Student: The target is a DUF2845 domain-containing protein from Gammaproteobacteria.

Its sequence is: MRYTLALPLLLVAGPLPAQTLETPGYRIEIIEQCEEGTVGCDNVLYRGTSKKSGNTLELKGRQLMRLCADGVTPCQALGYEFNNGDTRYVVGEDGHLSVTRGERTLVDQQGEWR

The starting minibinder is: ERRFRVNRDNTDRDGRRRYYYFTINDNGDATAYVEDEDGRELARRSYRLGRRLYRARSYRDAKRRIRRYFFRFLRSLA

This is the structural model for those sequences.
């Protein structure tokens, strides 16, 4: 049994690759800050940049998962959720960006994952 | 060899803990399996992914391709 391959997982301690979503109004980077290969990561970094203003925003959040029929087993990655006070950011696996505050929609844009 | 796991409460409907894993080696041979809390294997399925993973357009695309087989396995248990 060769355990030198187990060390490569430990050697991935550097910056994790970002997933980039481009929408008409925003450039969004998503970084799952969990051990590589984790499904259902609950420590996800959002970094969004407004193309209009150049302003940036960083948020911490989690991966959203649909559960299987047993009600407990994750069966589909749905996207990511982040909260900034009363404002909820949802980034879908299909590339949709939704930003809401209460029942008001602040951003509703379809993007493309790069 | 890389190993993937579910980072969630793995309790099934009867309250017993289960651990779900997916491994893949450099040749693209992959195995999905589930163990109970005593380490007993409850189910297993193998895949030959080969060159499918090398066609990924990005890091995200590669993860999505790998996860699709893992989710397929998980759905087969539900």
């Amino acid at each position: 049994m060769r355990y030198t391959l187990a060390l490569p997982l430990l050697l991935v301690a550097g910056p994790l690759p970002a997933q980039t979503l481009e929408t008409p109004g925003y450039r969004i980077e998503i970084i799952e800050q969990c051990e590589e290969g984790t499904v259902g990561c609950d420590n996800v970094l959002y970094r969004g940049t407004s193309k209009k203003s150049g302003n940036t925003l960083e948020l911490k959040g989690r991966q959203l998962m649909r559960l299987c029929a047993d009600g407990v087993t994750p069966c589909q990655a749905l996207g990511y959720e982040f909260n900034n006070g009363d404002t909820r950011y949802v980034v879908g696996e299909d590339g949709h960006l939704s930003v809401t505050r209460g029942e008001r929609t602040l951003v509703d844009q379809q993007g493309e994952w790069r | 060899e890389r190993r993937f796991r579910v980072n969630r409460d793995n309790t099934d409907r009867d309250g017993r803990r289960r651990y779900y894993y997916f491994t893949i080696n450099d040749n693209g041979d992959a195995t999905a399996y589930v163990e109970d809390e005593d380490g007993r294997e409850l189910a297993r399925r193998s895949y030959r992914l080969g060159r499918r993973l090398y066609r990924a357009r990005s890091y995200r695309d590669a993860k999505r391709r790998i996860r699709r087989y893992f989710f397929r396995f998980l759905r087969s248990l539900a």

Every structure and every effect on binding discussed here is predicted by computation, not measured.

The first design changes the binder's Ser58 to Thr. This loop serine only grazes the target's Arg114. What happens?

Tutor: Predicted affinity is essentially unchanged, so the starting design remains the incumbent, the best so far. Threonine brushes Arg114 just as lightly. It keeps the hydroxyl and adds a methyl group, which probably has little to work with at such a marginal contact.

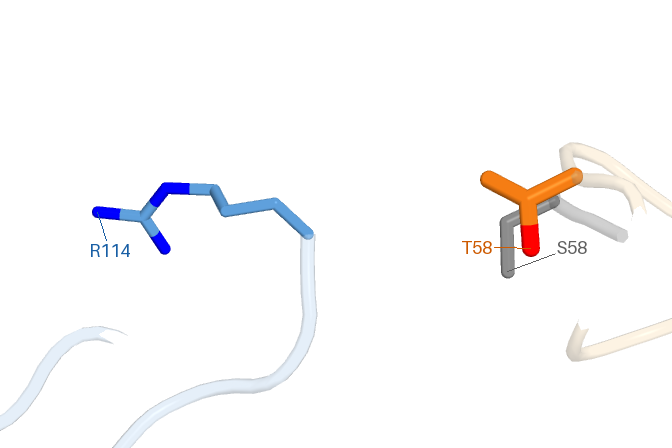
Ser58 to Thr beside the target's Arg114, with the old side chain in gray, the new one in orange and target residues in blue. The close-ups each come from a single predicted structure, whose polar contacts are dashed; the text counts only contacts that most of the models share.

Student: What about Tyr20 to Thr, in the binder's second strand? The tyrosine lies against the target's Thr73 and hydrogen-bonds to it.

Tutor: Predicted affinity decreases, and the model can no longer place the binder with confidence, so there are no new contacts to interpret. Threonine also has a hydroxyl, but on a much shorter side chain. It plausibly cannot reach Thr73 or replace the surface of the ring.

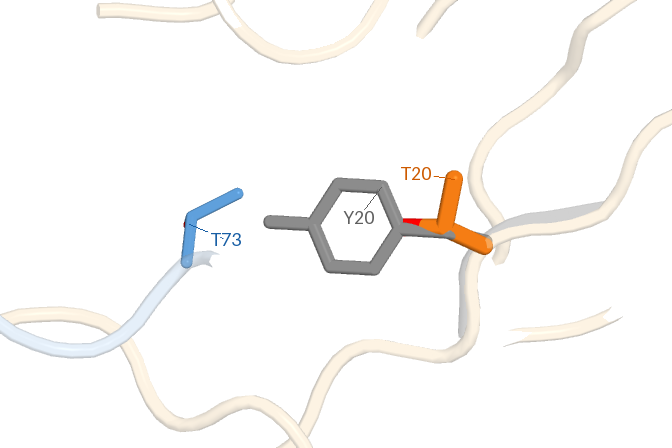
Tyr20 to Thr, shown with the target's Thr73.

Student: In the binder's second helix, Phe70 rests against the target's Val39. How does Phe70 to Glu fare?

Tutor: That design is less likely to bind, by the model, and its position on the target is uncertain. Valine offers only a nonpolar surface. A carboxylate placed against it would give up water without gaining a partner, which may explain why phenylalanine is preferred.

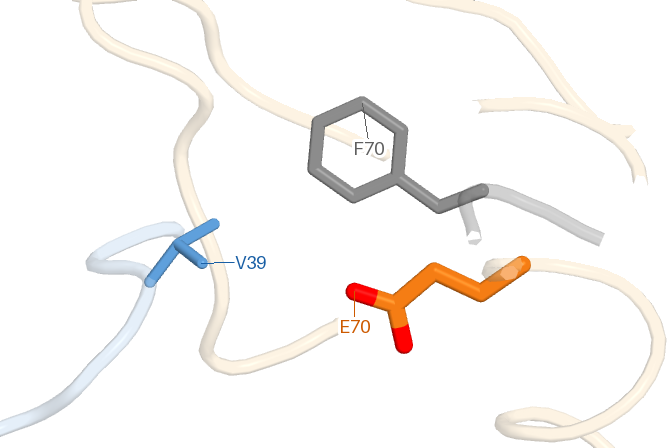
Phe70 to Glu, shown with the target's Val39.

Student: And Glu1 to Leu? This first residue of the binder makes no lasting contact with the target.

Tutor: The calculation rates it about level with the incumbent, which stays. It gives no reliable arrangement for the complex, so I would read little into the result. A chain end without a partner may simply have little to gain or lose.

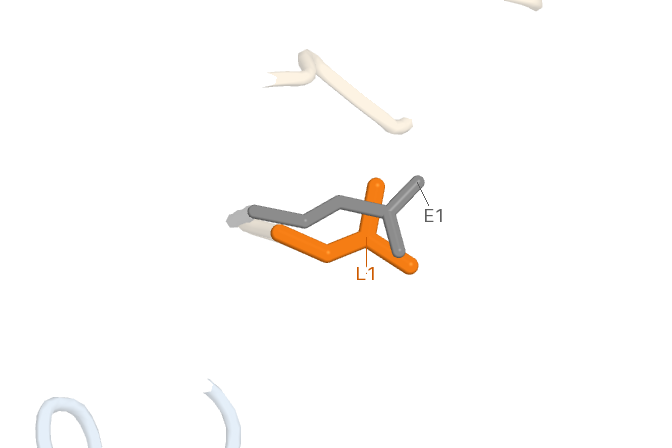
Glu1 to Leu, with the variant laid onto the earlier design's pose and no target residue close enough to draw.

Student: At the binder's other end, Ala78 touches the target's Cys68. What does Ala78 to Gln do?

Tutor: Predicted affinity increases, and this design becomes the incumbent. Glutamine keeps the contact with Cys68 and extends to the target's Asp70, lying against it and hydrogen-bonding to both its side chain and its backbone. The gain probably comes from a flexible amide reaching polar groups that alanine's methyl can neither reach nor bond with.

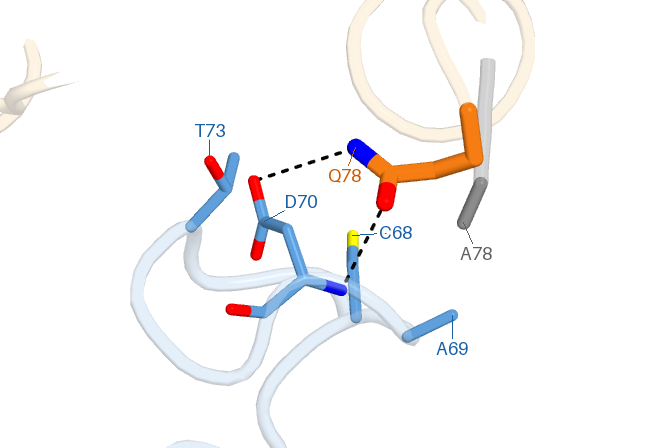
Ala78 to Gln, shown with the target's Cys68, Ala69, Asp70 and Thr73.

Student: Suppose that same position goes from Gln78 to Tyr, replacing the residue that meets the target's Cys68 and Asp70.

Tutor: The substitution is computed to be unfavorable, and no dependable binding geometry emerges. Gln78 stays. Tyrosine can form hydrogen bonds, but its hydroxyl sits at the end of a rigid ring. Taken with alanine, this suggests that the site rewards a well-placed polar group more than added size.

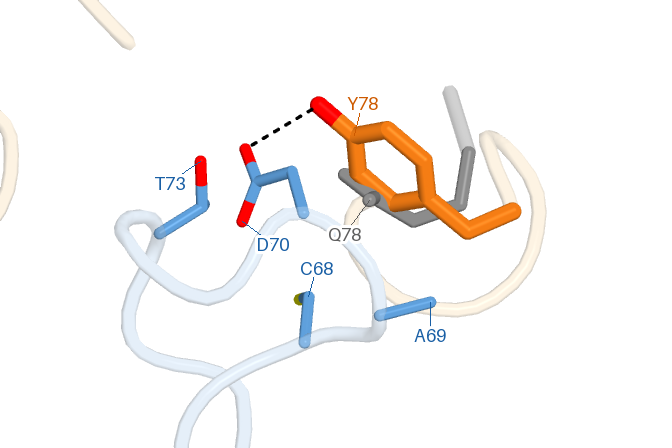
Gln78 to Tyr, shown with the target's Cys68, Ala69, Asp70 and Thr73.

Student: Gly50, in the binder's first helix, has no regular contact with the target. What comes of Gly50 to Leu?

Tutor: It is disfavored by the calculation. Leucine makes no regular contact either, but the binder shifts on the target, and its Leu74 picks up a contact with the target's Pro74. The contacts do not explain the loss. One possibility is that a bulky side chain disturbs the binder's own fold where glycine leaves little room.

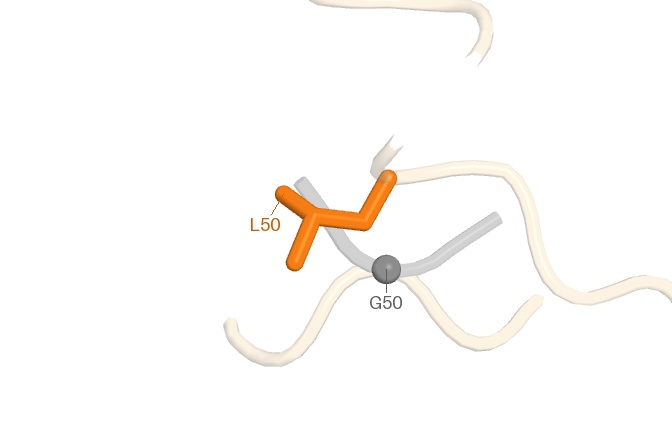
Gly50 to Leu, with no target residue near enough to be drawn.

Student: Leu53, in the same helix, also lacks a consistent partner on the target. What about Leu53 to Trp?

Tutor: Predicted affinity hardly moves, and the incumbent is kept. Tryptophan finds no consistent partner either. The position seems to have room for a large ring, but nothing useful for it to hold.

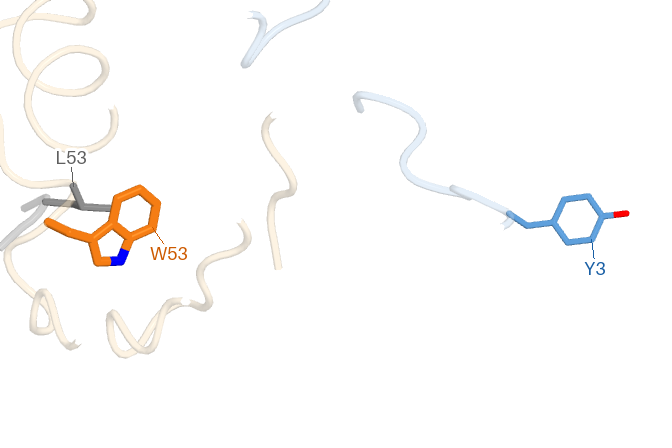
Leu53 to Trp, shown with the target's Tyr3.

Student: Now Arg2 to Val, in the binder's first strand. In the incumbent, this arginine forms a salt bridge with the target's Glu36 and leans on its Leu10.

Tutor: By the model, the design is less likely to bind. Valine holds no stable contact, the binder settles differently, and the binder's Arg67 loses its contact with the target's Val39. A short, branched side chain may fit this spot poorly. With the whole binder moving, though, the loss cannot be pinned on the missing salt bridge.

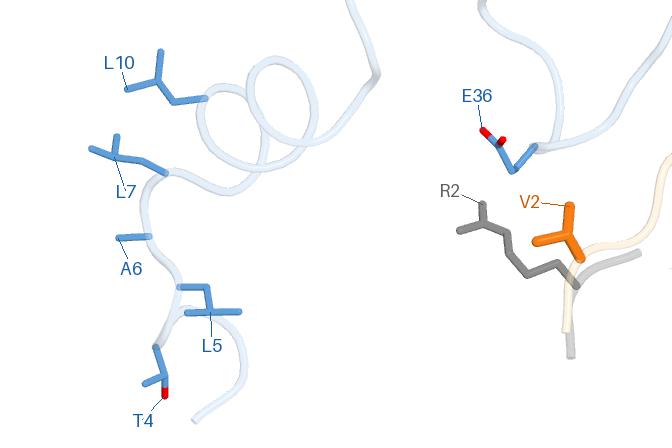
Arg2 to Val, shown with the target's Thr4, Leu5, Ala6, Leu7, Leu10 and Glu36.

Student: Further along that strand, Phe4 sits against the target's Gly37. How does Phe4 to Leu compare?

Tutor: Predicted affinity decreases, and the model is unsure where the binder sits. Glycine has no side chain, so it leaves backbone exposed for a flat ring to cover. Leucine is hydrophobic too, but its branched shape probably matches that surface less well.

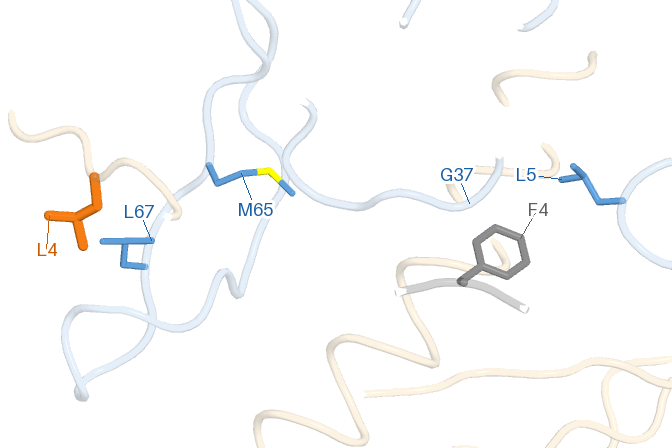
Phe4 to Leu, with the variant laid onto the earlier design's pose and the target's Leu5, Gly37, Met65 and Leu67 drawn.

Student: The binder's Phe71, in the second helix, nestles among the target's Val39, Met65, Pro74, Cys75, Gln76 and Ala77. What happens with Phe71 to Ile?

Tutor: Predicted affinity decreases sharply, and the complex has no trustworthy arrangement. Those target residues form a largely nonpolar pocket. Isoleucine is smaller and branches close to the backbone, so it probably cannot fill the space that the ring occupies.

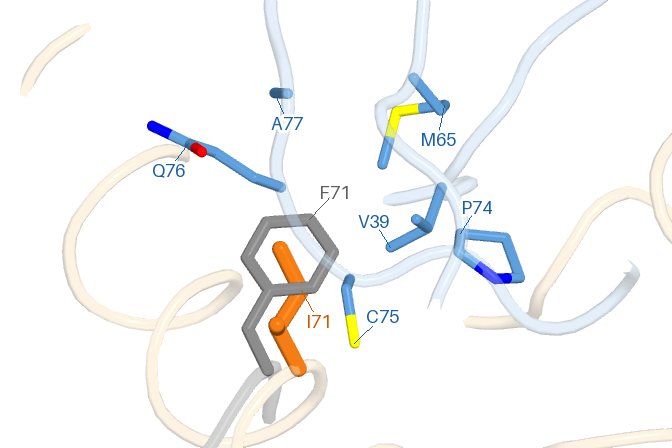
Phe71 to Ile, shown with the target's Val39, Met65, Pro74, Cys75, Gln76 and Ala77.

Student: And Phe71 to His, in that same pocket?

Tutor: That is strongly disfavored by the calculation as well, again without a reliable placement. Histidine is flat and aromatic, but it is smaller, and its nitrogens need polar partners. Together the two variants suggest that neither hydrophobicity nor a ring is enough alone. The pocket appears to want phenylalanine's combination of size, flatness and nonpolar character.

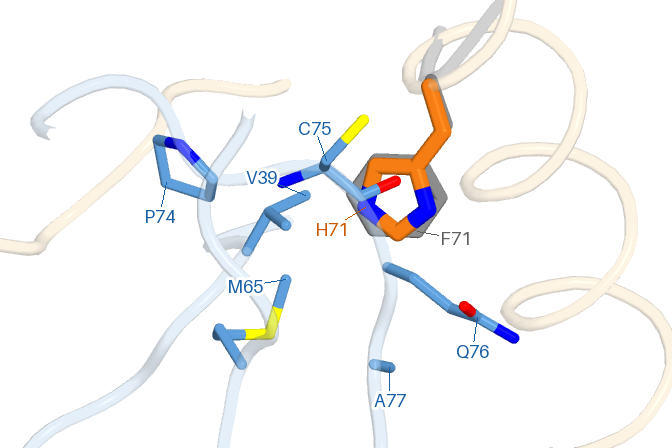
Phe71 to His, shown with the target's Val39, Met65, Pro74, Cys75, Gln76 and Ala77.

Student: One helical turn on, the binder's Arg75 lies against the target's Cys75 and hydrogen-bonds to its backbone. What does Arg75 to Glu do?

Tutor: The substitution is computed to be favorable, and it joins Gln78 in the new incumbent. Glutamate gives up the backbone hydrogen bond, stays against the target's Cys75 and forms a salt bridge with the target's Arg66. The likely reason is charge: an acid suits the neighborhood of Arg66 better than another arginine does.

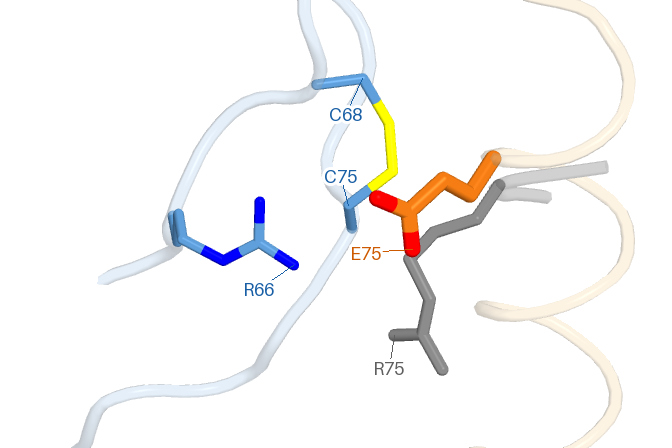
Arg75 to Glu, shown with the target's Arg66, Cys68 and Cys75.

Student: Back in the binder's first strand, Val6 touches the target's Pro74. What about Val6 to Leu?

Tutor: This design is less likely to bind, according to the model. Leucine contacts the target's Val39 as well as Pro74, and the binder's Arg60 gains a hydrogen bond to the backbone of the target's Glu93. However, the binder's Glu75 loses its salt bridge with the target's Arg66. The larger side chain may nudge the partners out of their best fit, so extra contacts need not mean a better design.

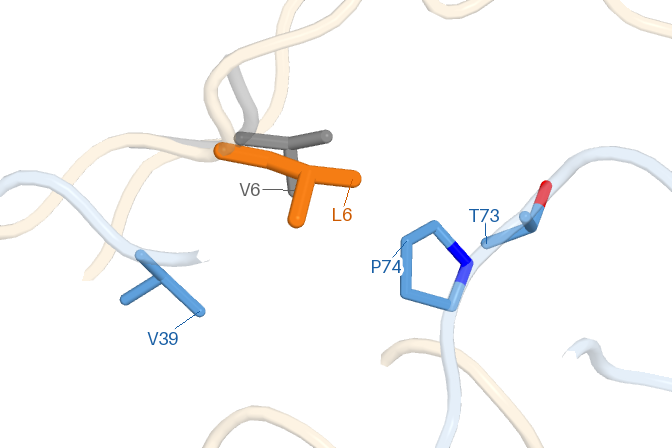
Val6 to Leu, shown with the target's Val39, Thr73 and Pro74.

Student: What about Arg2 to Leu? In the present incumbent, this binder arginine rests against the target's Leu11.

Tutor: Predicted affinity increases, and Leu2 is carried forward with Glu75 and Gln78. The leucine only skims the target's Glu36. Elsewhere, the binder's Tyr59 loses its contact with the target's Pro17, and the binder's Asp9 comes close to the like-charged Asp42 of the target.

These contacts do not account for the gain. Valine at this position was disfavored, so simply removing the charge or adding hydrophobicity is an unlikely explanation. Leucine's length or shape may matter, but valine was tried before Glu75 was present, when the arginine had different partners.

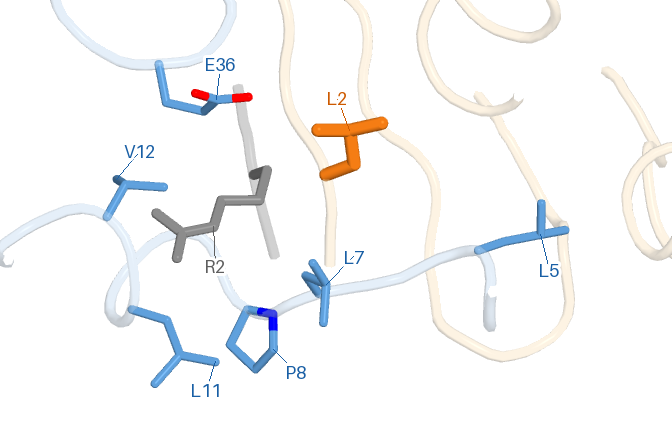
Arg2 to Leu, shown with the target's Leu5, Leu7, Pro8, Leu11, Val12 and Glu36.

Student: In the binder's second helix, Arg64 forms a salt bridge with the target's Glu93. How does Arg64 to Asp fare?

Tutor: Predicted affinity decreases by a large margin, so the incumbent stands. Aspartate puts a negative charge beside Glu93, probably turning attraction into repulsion. The binder's Leu2 and Arg5 gain contacts with the target's Glu36 and Glu35, respectively, and its Arg60 bonds to the backbone of Glu93, but these do not compensate.

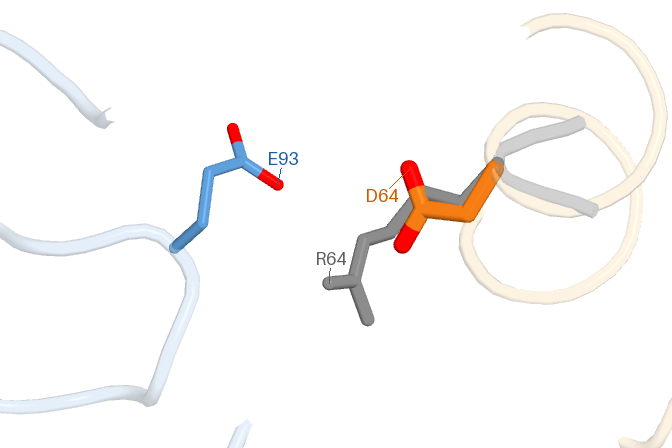
Arg64 to Asp, shown with the target's Glu93.

Student: Which design is best overall?

Tutor: The one combining Ala78 to Gln, Arg75 to Glu and Arg2 to Leu. It is far more likely to bind than the starting design, by the model, and its interface is predicted with confidence.

Its sequence is: ELRFRVNRDNTDRDGRRRYYYFTINDNGDATAYVEDEDGRELARRSYRLGRRLYRARSYRDAKRRIRRYFFRFLESLQ

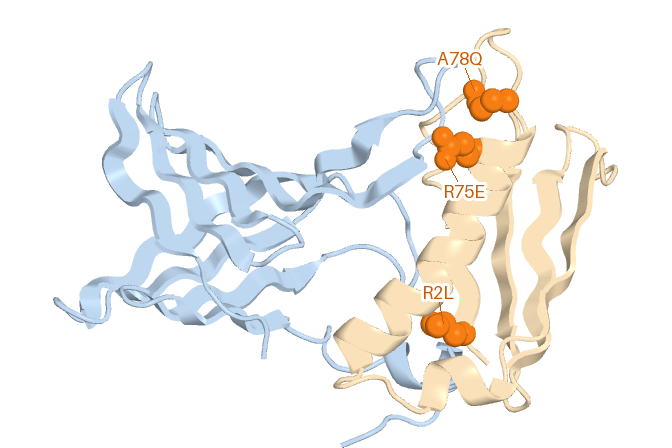
The whole final complex, with the target in pale blue, the binder in pale orange and the side chains that differ from the start as orange spheres.

Student: So what does this target want from a binder?

Tutor: The predictions favor a nonpolar center, with the binder's Phe71 filling the pocket around the target's Val39, Met65 and Pro74. Beside it, they favor Phe70 against the target's Val39, Phe4 over its Gly37 and a compact Val6 at its Pro74. The binder's first strand also pairs with the target's backbone, through Arg5 and Asn7, although neither was varied. Tyrosine is preferred to threonine at binder position 20, even though its contact with the target's Thr73 is absent from the final model.

Around that center, the predictions favor matching the local charge. The binder's Arg60, Arg64 and Arg67 pair with the target's Glu93, its Lys63 with Glu36, and its Arg5 with Glu35. Of these, only Arg64 was varied. Near the target's Arg66, glutamate is preferred at binder position 75, though that salt bridge does not persist in the final model. Position 78 favors a flexible amide that can bond to the target's Asp70, and position 2 favors leucine for reasons that remain unclear.

The calculation disfavors smaller or more polar replacements for the phenylalanines, leucine at binder positions 6 and 50, valine at 2 and tyrosine at 78. The largest predicted losses come from replacing Phe71 and from placing an acid at position 64, next to the target's Glu93.